# Design review: a nanobody against a bacterial YdhG-like protein

The site on this bacterial YdhG-like domain-containing protein is a chemical patchwork. Its helices and loops mix flexible, charged side chains with alanines, prolines and leucines. A binder has to cover the nonpolar pieces while leaving the charges beside them either paired or exposed to water. All structures and binding effects described here come from computation, not from laboratory measurement.

Target sequence: MKNAPVSTIDQYIRQAPREVQAKLKEMRAIIKSALPPETTEKISYQMPTFFLRGNLVHFAAFKNHIGFYPTPTGVSAFEKELEKYETSKGAIQFPFGKPLPAALIKRIVKYRASENLNKK

Starting nanobody (VHH): EVQLVESGGGVVQPGGSLRLSCAASGSISSFDITAWYRQAPGKQRELVALIYDDGIILSADSVKGRFTISRVNAKDTVYLQMNSLRPEDTALYYCYMARARGSRYYEYWGQGTLVTVSS

Predicted structure:
Amino acid sequence: MKNAPVSTIDQYIRQAPREVQAKLKEMRAIIKSALPPETTEKISYQMPTFFLRGNLVHFAAFKNHIGFYPTPTGVSAFEKELEKYETSKGAIQFPFGKPLPAALIKRIVKYRASENLNKK
Amino acid sequence: EVQLVESGGGVVQPGGSLRLSCAASGSISSFDITAWYRQAPGKQRELVALIYDDGIILSADSVKGRFTISRVNAKDTVYLQMNSLRPEDTALYYCYMARARGSRYYEYWGQGTLVTVSS
């Protein structure tokens, strides 16, 4: 019998190493609190995903950091605030050893929500 | 636990005005989102207006220029000023607030206040 696929953010978090589950829950809560309630959660690309008129943001646990994926526009719009973080192709790394920058994450999420809501 | 109580609904003629209030039982300064939603009979609940803690506002196209959301943290209250009311604005209006605290997400809904616009 195959393992059940991860189909929810809850399942994804439960399967992560126990020492990082609290920070993954924190990341989920920060993102969700900055989005309207009609935003849905799903798994895309095997990552926790928030959906609001399209894929909005993703995040995932890696060995030493959370990867946050707000798309390239979500990264470039905050380039100055992101100077102290490792970034790549539409991705930002938040090390597990440091507090999550909740205010910055909320601003990026709000920016992405505005982009999706303004599209046809 | 925060409770939200809407008030200010009622019956009004087309072109009239109403001000809805949403009083919270605790401090609202920590909420990321405060918003008004509405549900007309036979329709899905829809966003009317949303104000973030940093002052950014999102409004439905159908109410732009007529409805204004405001947030007064000192009074733990969110308002919706509704002007130039139309029959299609008839609905049950709900207050909504949400925040994150550590690893927990919290969201709160009021029970709603009825607005009826009829000639």
């Amino acid at each position: 019998m195959k393992n059940a696929p991860v189909s929810t953010i809850d399942q994804y978090i439960r399967q992560a190493p126990r020492e990082v589950q609290a920070k993954l829950k924190e990341m989920r809560a920060i993102i969700k609190s900055a989005l309207p309630p009609e935003t849905t959660e799903k798994i895309s690309y095997q990552m926790p995903t928030f959906f609001l008129r399209g894929n909005l943001v993703h995040f995932a646990a890696f060995k030493n950091h959370i990867g946050f994926y707000p798309t390239p526009t979500g990264v470039s719009a905050f380039e100055k605030e992101l100077e102290k973080y490792e970034t790549s192709k539409g991705a930002i790394q938040f090390p597990f050893g440091k507090p999550l920058p909740a205010a910055l994450i909320k601003r990026i999420v709000k920016y992405r929500a505005s982009e999706n809501l303004n599209k046809k | 636990e925060v409770q939200l109580v809407e008030s200010g609904g009622g019956v009004v003629q087309p072109g009239g005005s109403l001000r809805l209030s949403c009083a919270a039982s605790g401090s609202i300064s920590s909420f990321d989102i405060t918003a008004w939603y509405r549900q007309a009979p036979g329709k899905q609940r829809e966003l009317v207006a949303l104000i973030y803690d940093d002052g950014i506002i999102l409004s439905a196209d159908s109410v732009k220029g007529r409805f204004t959301i405001s947030r007064v943290n000192a009074k733990d209250t969110v308002y919706l000023q509704m002007n130039s009311l139309r029959p299609e604005d008839t609905a049950l209006y709900y207050c909504y607030m949400a925040r994150a605290r550590g690893s927990r997400y919290y969201e709160y809904w009021g029970q709603g206040t009825l607005v009826t616009v009829s000639s």

Residues are numbered sequentially along each chain, not by an antibody scheme. Each mutant is made from, and compared with, the best design so far, called the incumbent.

## S103L

Ser103, in the binder's CDR3, rests against Lys25 and Glu26 on a target helix. With leucine there, the mutant is expected to be a much weaker binder, and the starting design stays. No reliable complex emerges, so contacts cannot explain the loss. The loop may lack room for leucine in this sequence context.

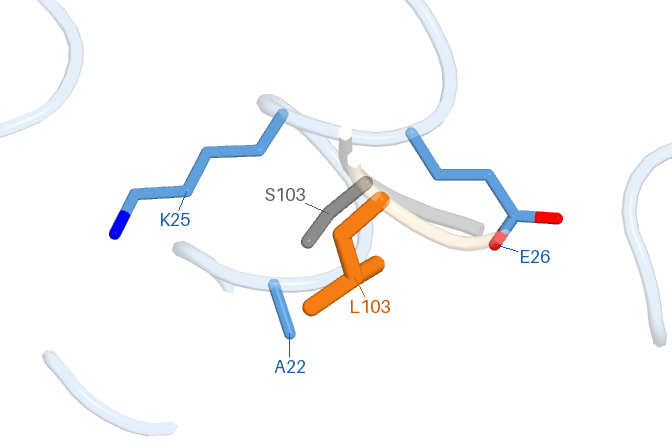
S103L near target Ala22, Lys25 and Glu26, with the old side chain gray, the new one orange and target residues blue. Each close-up shows one of several predicted models, with close polar atoms joined by dashes; the discussion ignores those that don't recur across predictions.

## L58I

Binder Leu58, in CDR2, only grazes target Leu117. The isoleucine mutant is expected to be a stronger binder and becomes the incumbent. Ile58 packs against Leu117, while binder Ser103 loses touch with target Glu26. Branching closer to the backbone probably presents the same nonpolar bulk at a more useful angle.

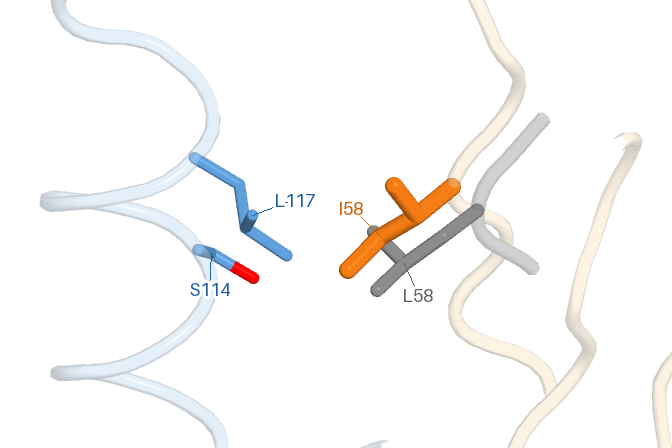
L58I beside target Ser114 and Leu117.

## A98Y

Ala98, in the binder's CDR3, makes glancing contact with target Ser33. Tyrosine is expected to give a far weaker binder and is dropped. The model finds no trustworthy pose, plausibly because a ring cannot fit where a methyl group already reaches the helix.

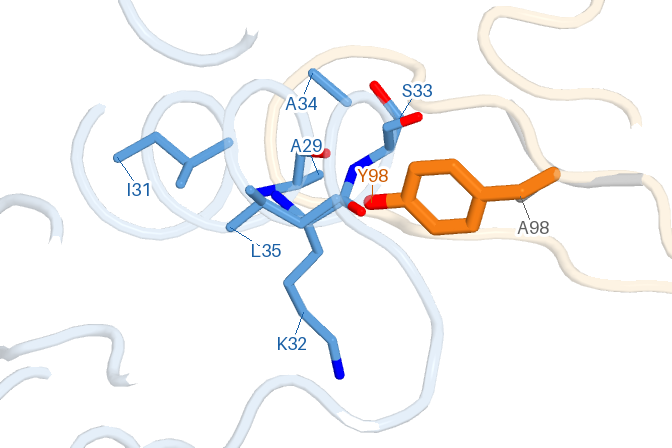
A98Y overlaid on the incumbent's pose, with target Ala29 and Ile31 through Leu35.

## D32N

In CDR1, binder Asp32 packs against target Ser33 and Lys106, hydrogen-bonding to the first and forming a salt bridge with the second. The asparagine mutant is expected to bind about as well, so the incumbent stands. Asn32 hydrogen-bonds to both partners, and binder Asp54 gains a salt bridge with target Lys110. Together these may offset the lost charge pair.

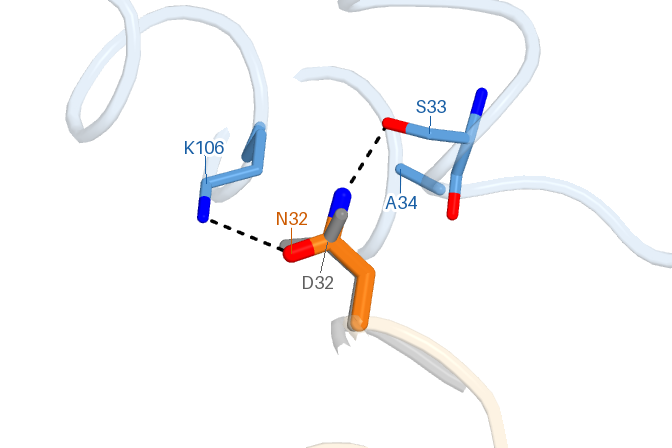
D32N with target Ser33, Ala34 and Lys106.

## R99L

The binder's Arg99, in CDR3, just brushes target Ser33. Replacing it with leucine is expected to make a weaker binder, and arginine stays. Leu99 touches Ser33 just as lightly, so the contacts do not account for the difference.

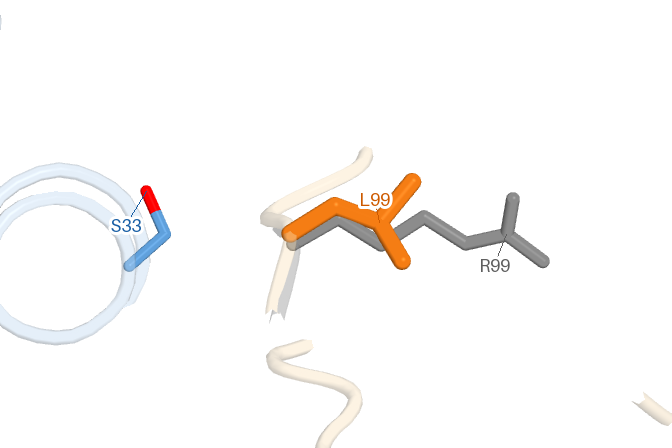
R99L next to target Ser33.

## Y52R

Binder Tyr52, in CDR2, hydrogen-bonds to the backbone of target Ala34 and packs against Ala34 and Lys110. A much weaker binder is expected from the arginine mutant, which is set aside. It has no dependable pose. The likely cost is twofold: the ring and its hydroxyl go, and a positive charge arrives beside Lys110.

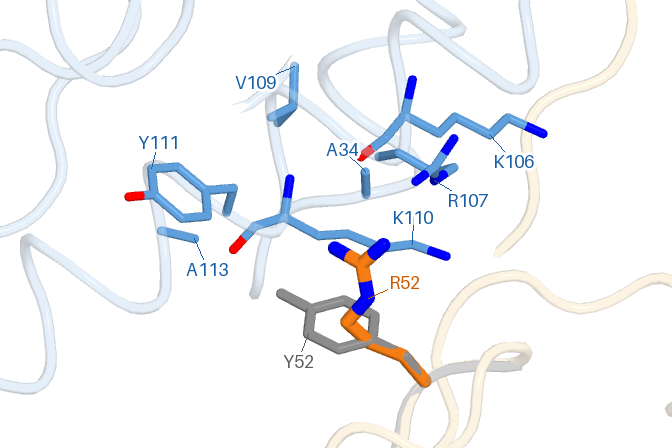
Y52R overlaid on the incumbent's pose, with target residues including Ala34, Lys106, Arg107 and Lys110.

## D32R

This mutation reverses the charge of binder Asp32, the partner of target Ser33 and Lys106. The mutant is expected to be a far weaker binder, so aspartate remains. No convincing complex forms. Since neutral asparagine is tolerated, the trouble is probably arginine's bulk or its repulsion by Lys106, more than the missing salt bridge.

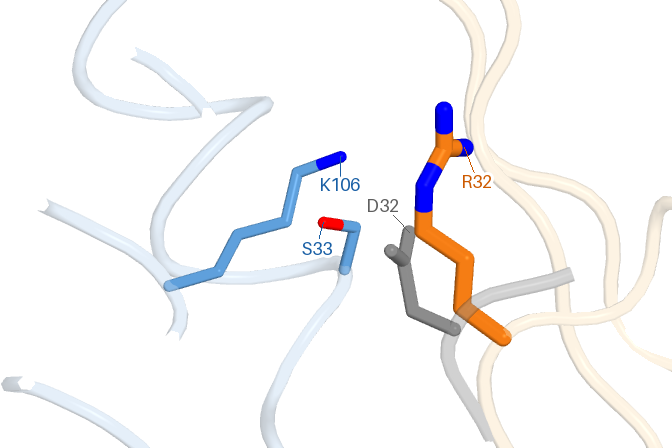
D32R facing target Ser33 and Lys106.

## Y96L

Binder Tyr96, at the base of CDR3, lies against Pro37 in a target loop. Leucine leaves the expected binding essentially unchanged and is not adopted. Leu96 still covers Pro37, and binder Leu50 picks up target Pro36. Nonpolar contact seems sufficient here, with or without an aromatic ring.

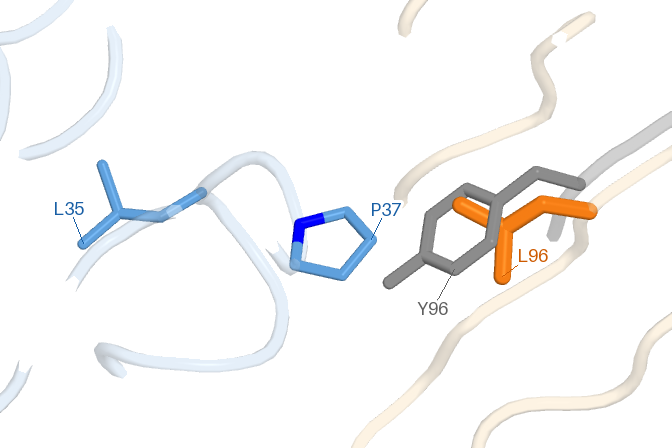
Y96L with target Leu35 and Pro37.

## S103Y

In the incumbent, binder Ser103 packs against target Lys25 alone. The tyrosine mutant is expected to be a comparable binder, and serine stays. Tyr103 reaches both Lys25 and Glu26, but leaning on these flexible, charged side chains apparently earns little.

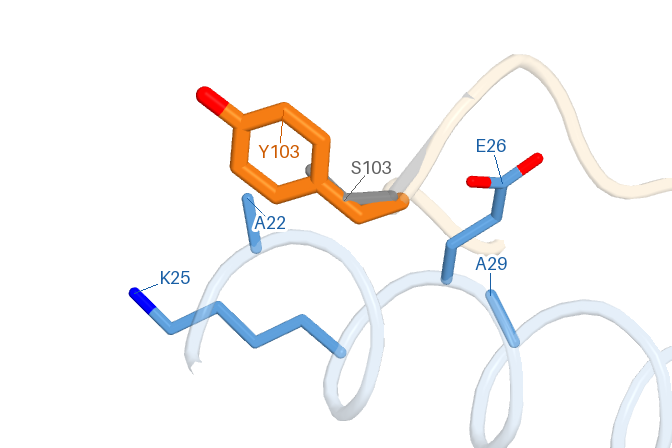
S103Y with target Ala22, Lys25, Glu26 and Ala29.

## S103V

Valine now replaces binder Ser103 at its contact with target Lys25. Expected binding is about level with the incumbent's, and the mutation is not kept. Val103 touches target Ala22, Lys25 and Glu26, another sign that a wider footprint need not be a more useful one.

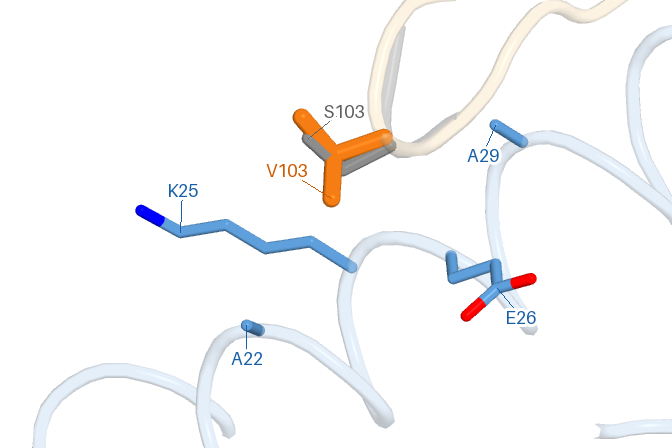
S103V with target Ala22, Lys25, Glu26 and Ala29.

## I58Y and Y105K

Two binder residues change together: Ile58, which packs against target Leu117, and CDR3's Tyr105, which covers target Ala29, Lys32 and Ser33. The double mutant is expected to be a stronger binder, and both mutations pass into the new incumbent.

Tyr58 keeps the Leu117 contact and adds a hydrogen bond to target Arg53. Lys105 gives up Ala29, stays against Lys32 and Ser33, and hydrogen-bonds to the backbone of target Lys32 and Leu35. Carbonyls exposed where a helix ends are natural partners for a lysine's amino group. Elsewhere, binder Asp32 gains a salt bridge with target Lys110, and binder Leu50 meets target Pro36. Either mutation, or both, could be responsible for the gain.

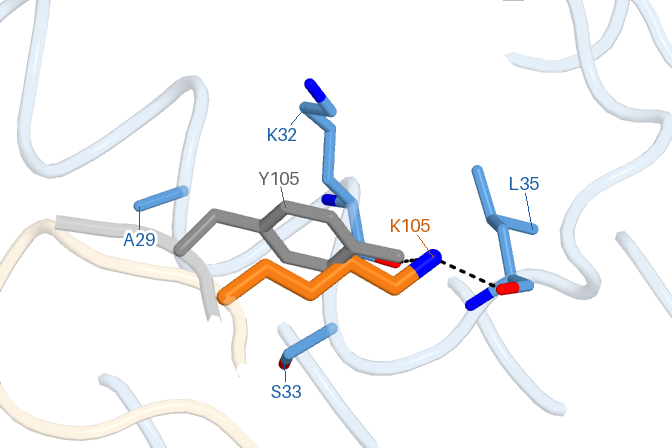
Y105K with target Ala29, Lys32, Ser33 and Leu35.

## Y58L

Leucine returns in place of binder Tyr58, which bonds to target Arg53 and packs against Leu117. This mutant is expected to be a weaker binder, so tyrosine stays. Leu58 touches target Ser114 and Leu117 but cannot bond to Arg53. Binder Asp32 also loses target Lys110, which pairs with binder Asp54 instead. Tyrosine's advantage over leucine probably lies in combining packing with a far-reaching hydroxyl.

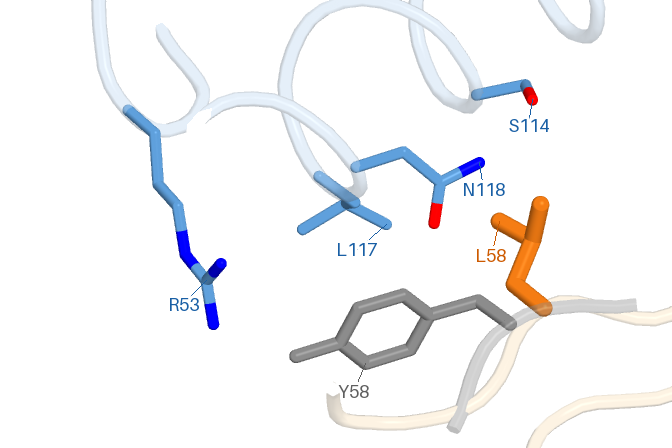
Y58L with target Arg53, Ser114, Leu117 and Asn118.

## Y58E

Here glutamate replaces binder Tyr58 opposite target Arg53 and Leu117. The expectation is a weaker binder, and the incumbent holds. Glu58 forms no salt bridge with Arg53, hydrogen-bonding instead to target Ser114 and Asn118, and it leaves Leu117. The binder's Asp32 and Leu50 also lose target Lys110 and Pro36, respectively. The new polar bonds seem a poor exchange for what the ring provides.

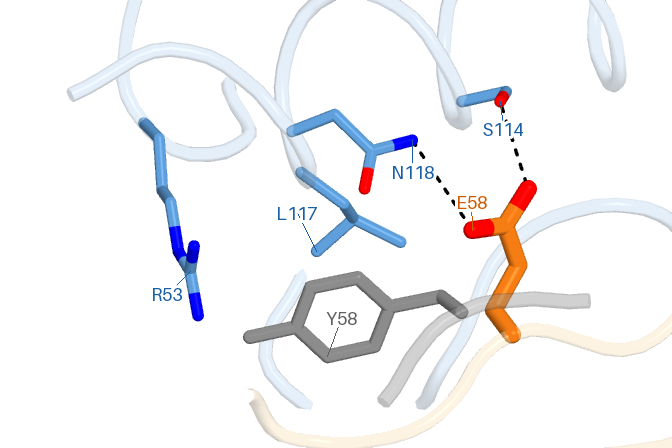
Y58E with target Arg53, Ser114, Leu117 and Asn118.

## Y96P

Proline replaces binder Tyr96, which sits on target Pro37. The mutant is expected to be a much weaker binder and is discarded. No credible pose is found. Because leucine serves here, the backbone is the likelier problem: proline lacks an amide hydrogen and may disrupt the strand leading into CDR3.

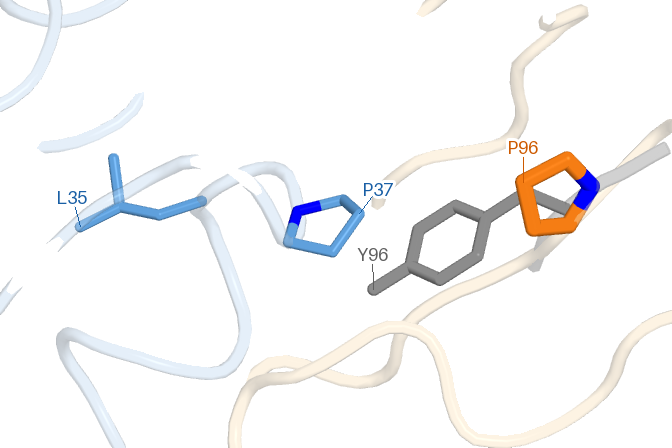
Y96P overlaid on the incumbent's pose, with target Leu35 and Pro37.

## S103L revisited

Binder Ser103 now only skims target Lys25, Glu26 and Ala29, and leucine is tried again. This time the mutant is expected to be a far stronger binder, and it takes over as incumbent.

Leu103 packs against Glu26 and Ala29. Farther off, binder Leu47 meets target Leu117, binder Ile56 meets target Lys110, and binder Lys64 hydrogen-bonds to target Asn118, although binder Ile33 loses target Pro36. The whole nanobody appears to settle slightly differently.

The same mutation fares very badly in the starting design, where Tyr105 occupies Ala29. Lys105 may have freed that small nonpolar patch for leucine. Position 58 also differs between the two backgrounds, however, so this remains an inference.

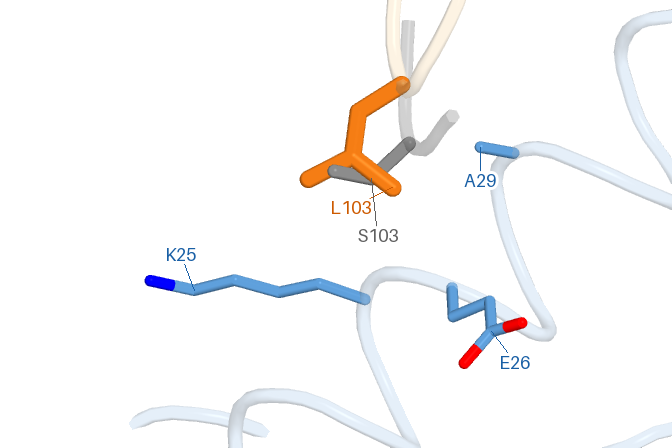
S103L with target Lys25, Glu26 and Ala29.

## Y96P revisited

Binder Tyr96 still rests on target Pro37 when proline is tried in the new incumbent. Once more a far weaker binder is expected, and tyrosine is retained. The complex again cannot be placed reliably, consistent with a backbone defect that gains elsewhere do not repair.

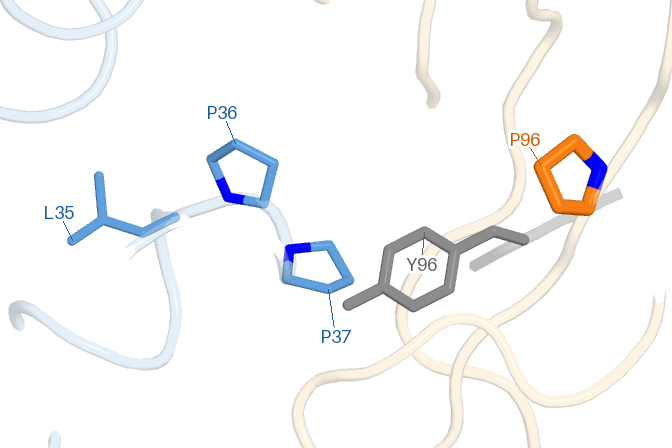
Y96P with target Leu35, Pro36 and Pro37.

## Y58L and K105I

Binder Tyr58 bonds to target Arg53 and packs against Leu117 and Asn118, while binder Lys105 lies along target Lys32 and bonds to the backbone of Lys32 and Leu35. With leucine and isoleucine in their places, the mutant is expected to be a much weaker binder. Neither mutation is kept.

Leu58 packs against target Ser114 and Leu117, and Ile105 against target Lys32 and Ser33, but neither side chain can hydrogen-bond. Binder Asp32 again yields target Lys110 to Asp54, and binder Leu47 leaves target Leu117. The drop exceeds that for Y58L alone, which suggests that Lys105 matters too, though the backgrounds differ and K105I is not tested separately.

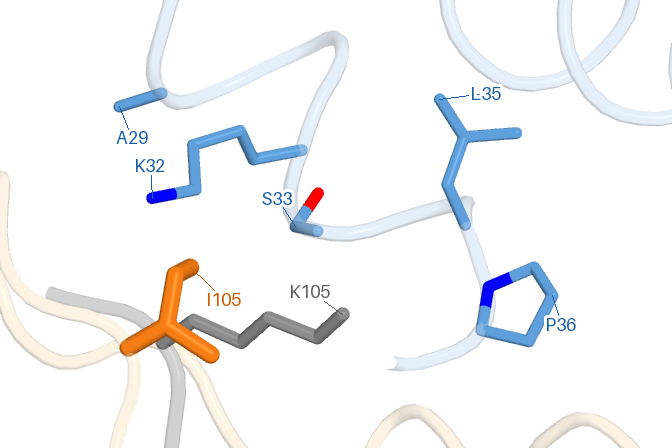
K105I with target Ala29, Lys32, Ser33, Leu35 and Pro36.

## Y58K

Lysine takes the place of binder Tyr58 among target Arg53, Leu117 and Asn118. It is expected to yield a far weaker binder, leaving the incumbent in place. There is no reliable pose to inspect, but losing the ring while bringing a positive charge toward Arg53 is a plausible cause.

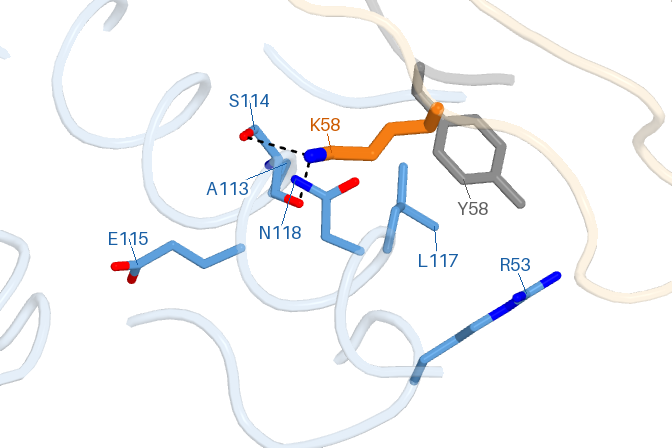
Y58K with target Arg53, Ala113, Ser114, Glu115, Leu117 and Asn118.

## L103W

Binder Leu103 packs against target Glu26 and Ala29. Enlarging it to tryptophan is expected to produce a weaker binder, so leucine stays. Trp103 shifts to target Ala22 and Lys25, and binder Lys64 loses its bond to target Asn118. The indole seems unable to settle where leucine does.

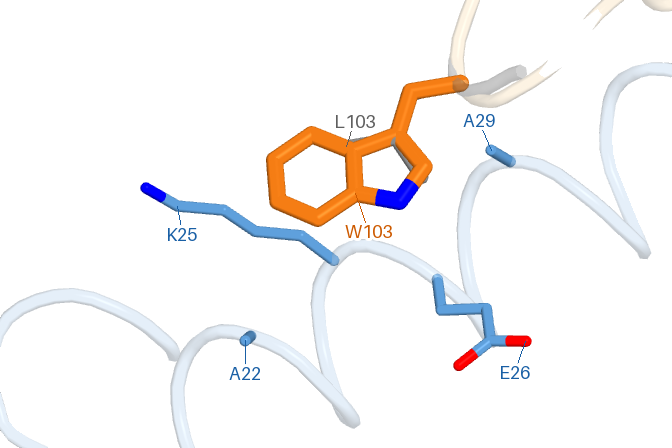
L103W with target Ala22, Lys25, Glu26 and Ala29.

## The resulting design

The best design overall carries L58Y, S103L and Y105K. It is expected to be a far stronger binder than the starting nanobody, and its interface is modelled with confidence.

Final sequence: EVQLVESGGGVVQPGGSLRLSCAASGSISSFDITAWYRQAPGKQRELVALIYDDGIIYSADSVKGRFTISRVNAKDTVYLQMNSLRPEDTALYYCYMARARGLRKYEYWGQGTLVTVSS

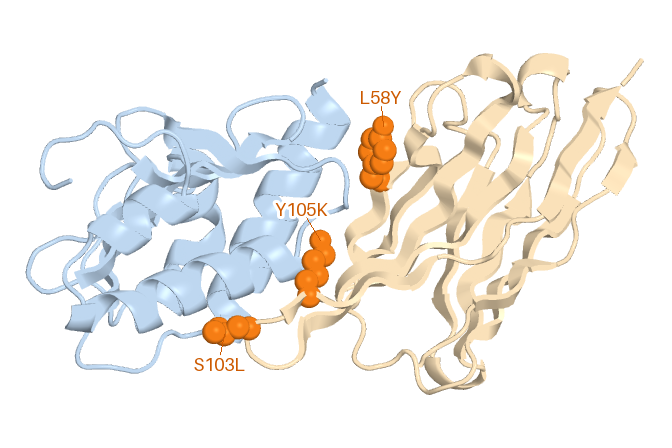
The whole final complex, with the target pale blue, the binder pale orange and side chains that differ from the start as orange spheres.

## What this target wants from a binder

The predictions favor nonpolar contact backed by well-placed hydrogen bonds. At binder position 58, tyrosine covers target Leu117 while reaching Arg53, and Tyr52 similarly packs against target Lys110 while bonding to the Ala34 backbone. In CDR3, the favored pair is leucine at 103, over target Glu26 and Ala29, with lysine at 105, bonded to the backbone of target Lys32 and Leu35. Leucine's benefit appears only with Tyr58 and Lys105 present, so these residues are best carried together.

Target Lys106 and Lys110 are met by binder Asp32 and Asp53, although asparagine serves at 32 in an earlier background. Target Pro37 is covered by binder Tyr37, Trp109 and position 96, where tyrosine or leucine suffices. Alanine at 98 and arginine at 99 are preferred over the replacements tried.

The predictions disfavor arginine at binder positions 32 and 52 and lysine at 58, all of which face positive target residues. They also argue against glutamate or leucine at 58, tyrosine at 98, tryptophan at 103 and proline at 96.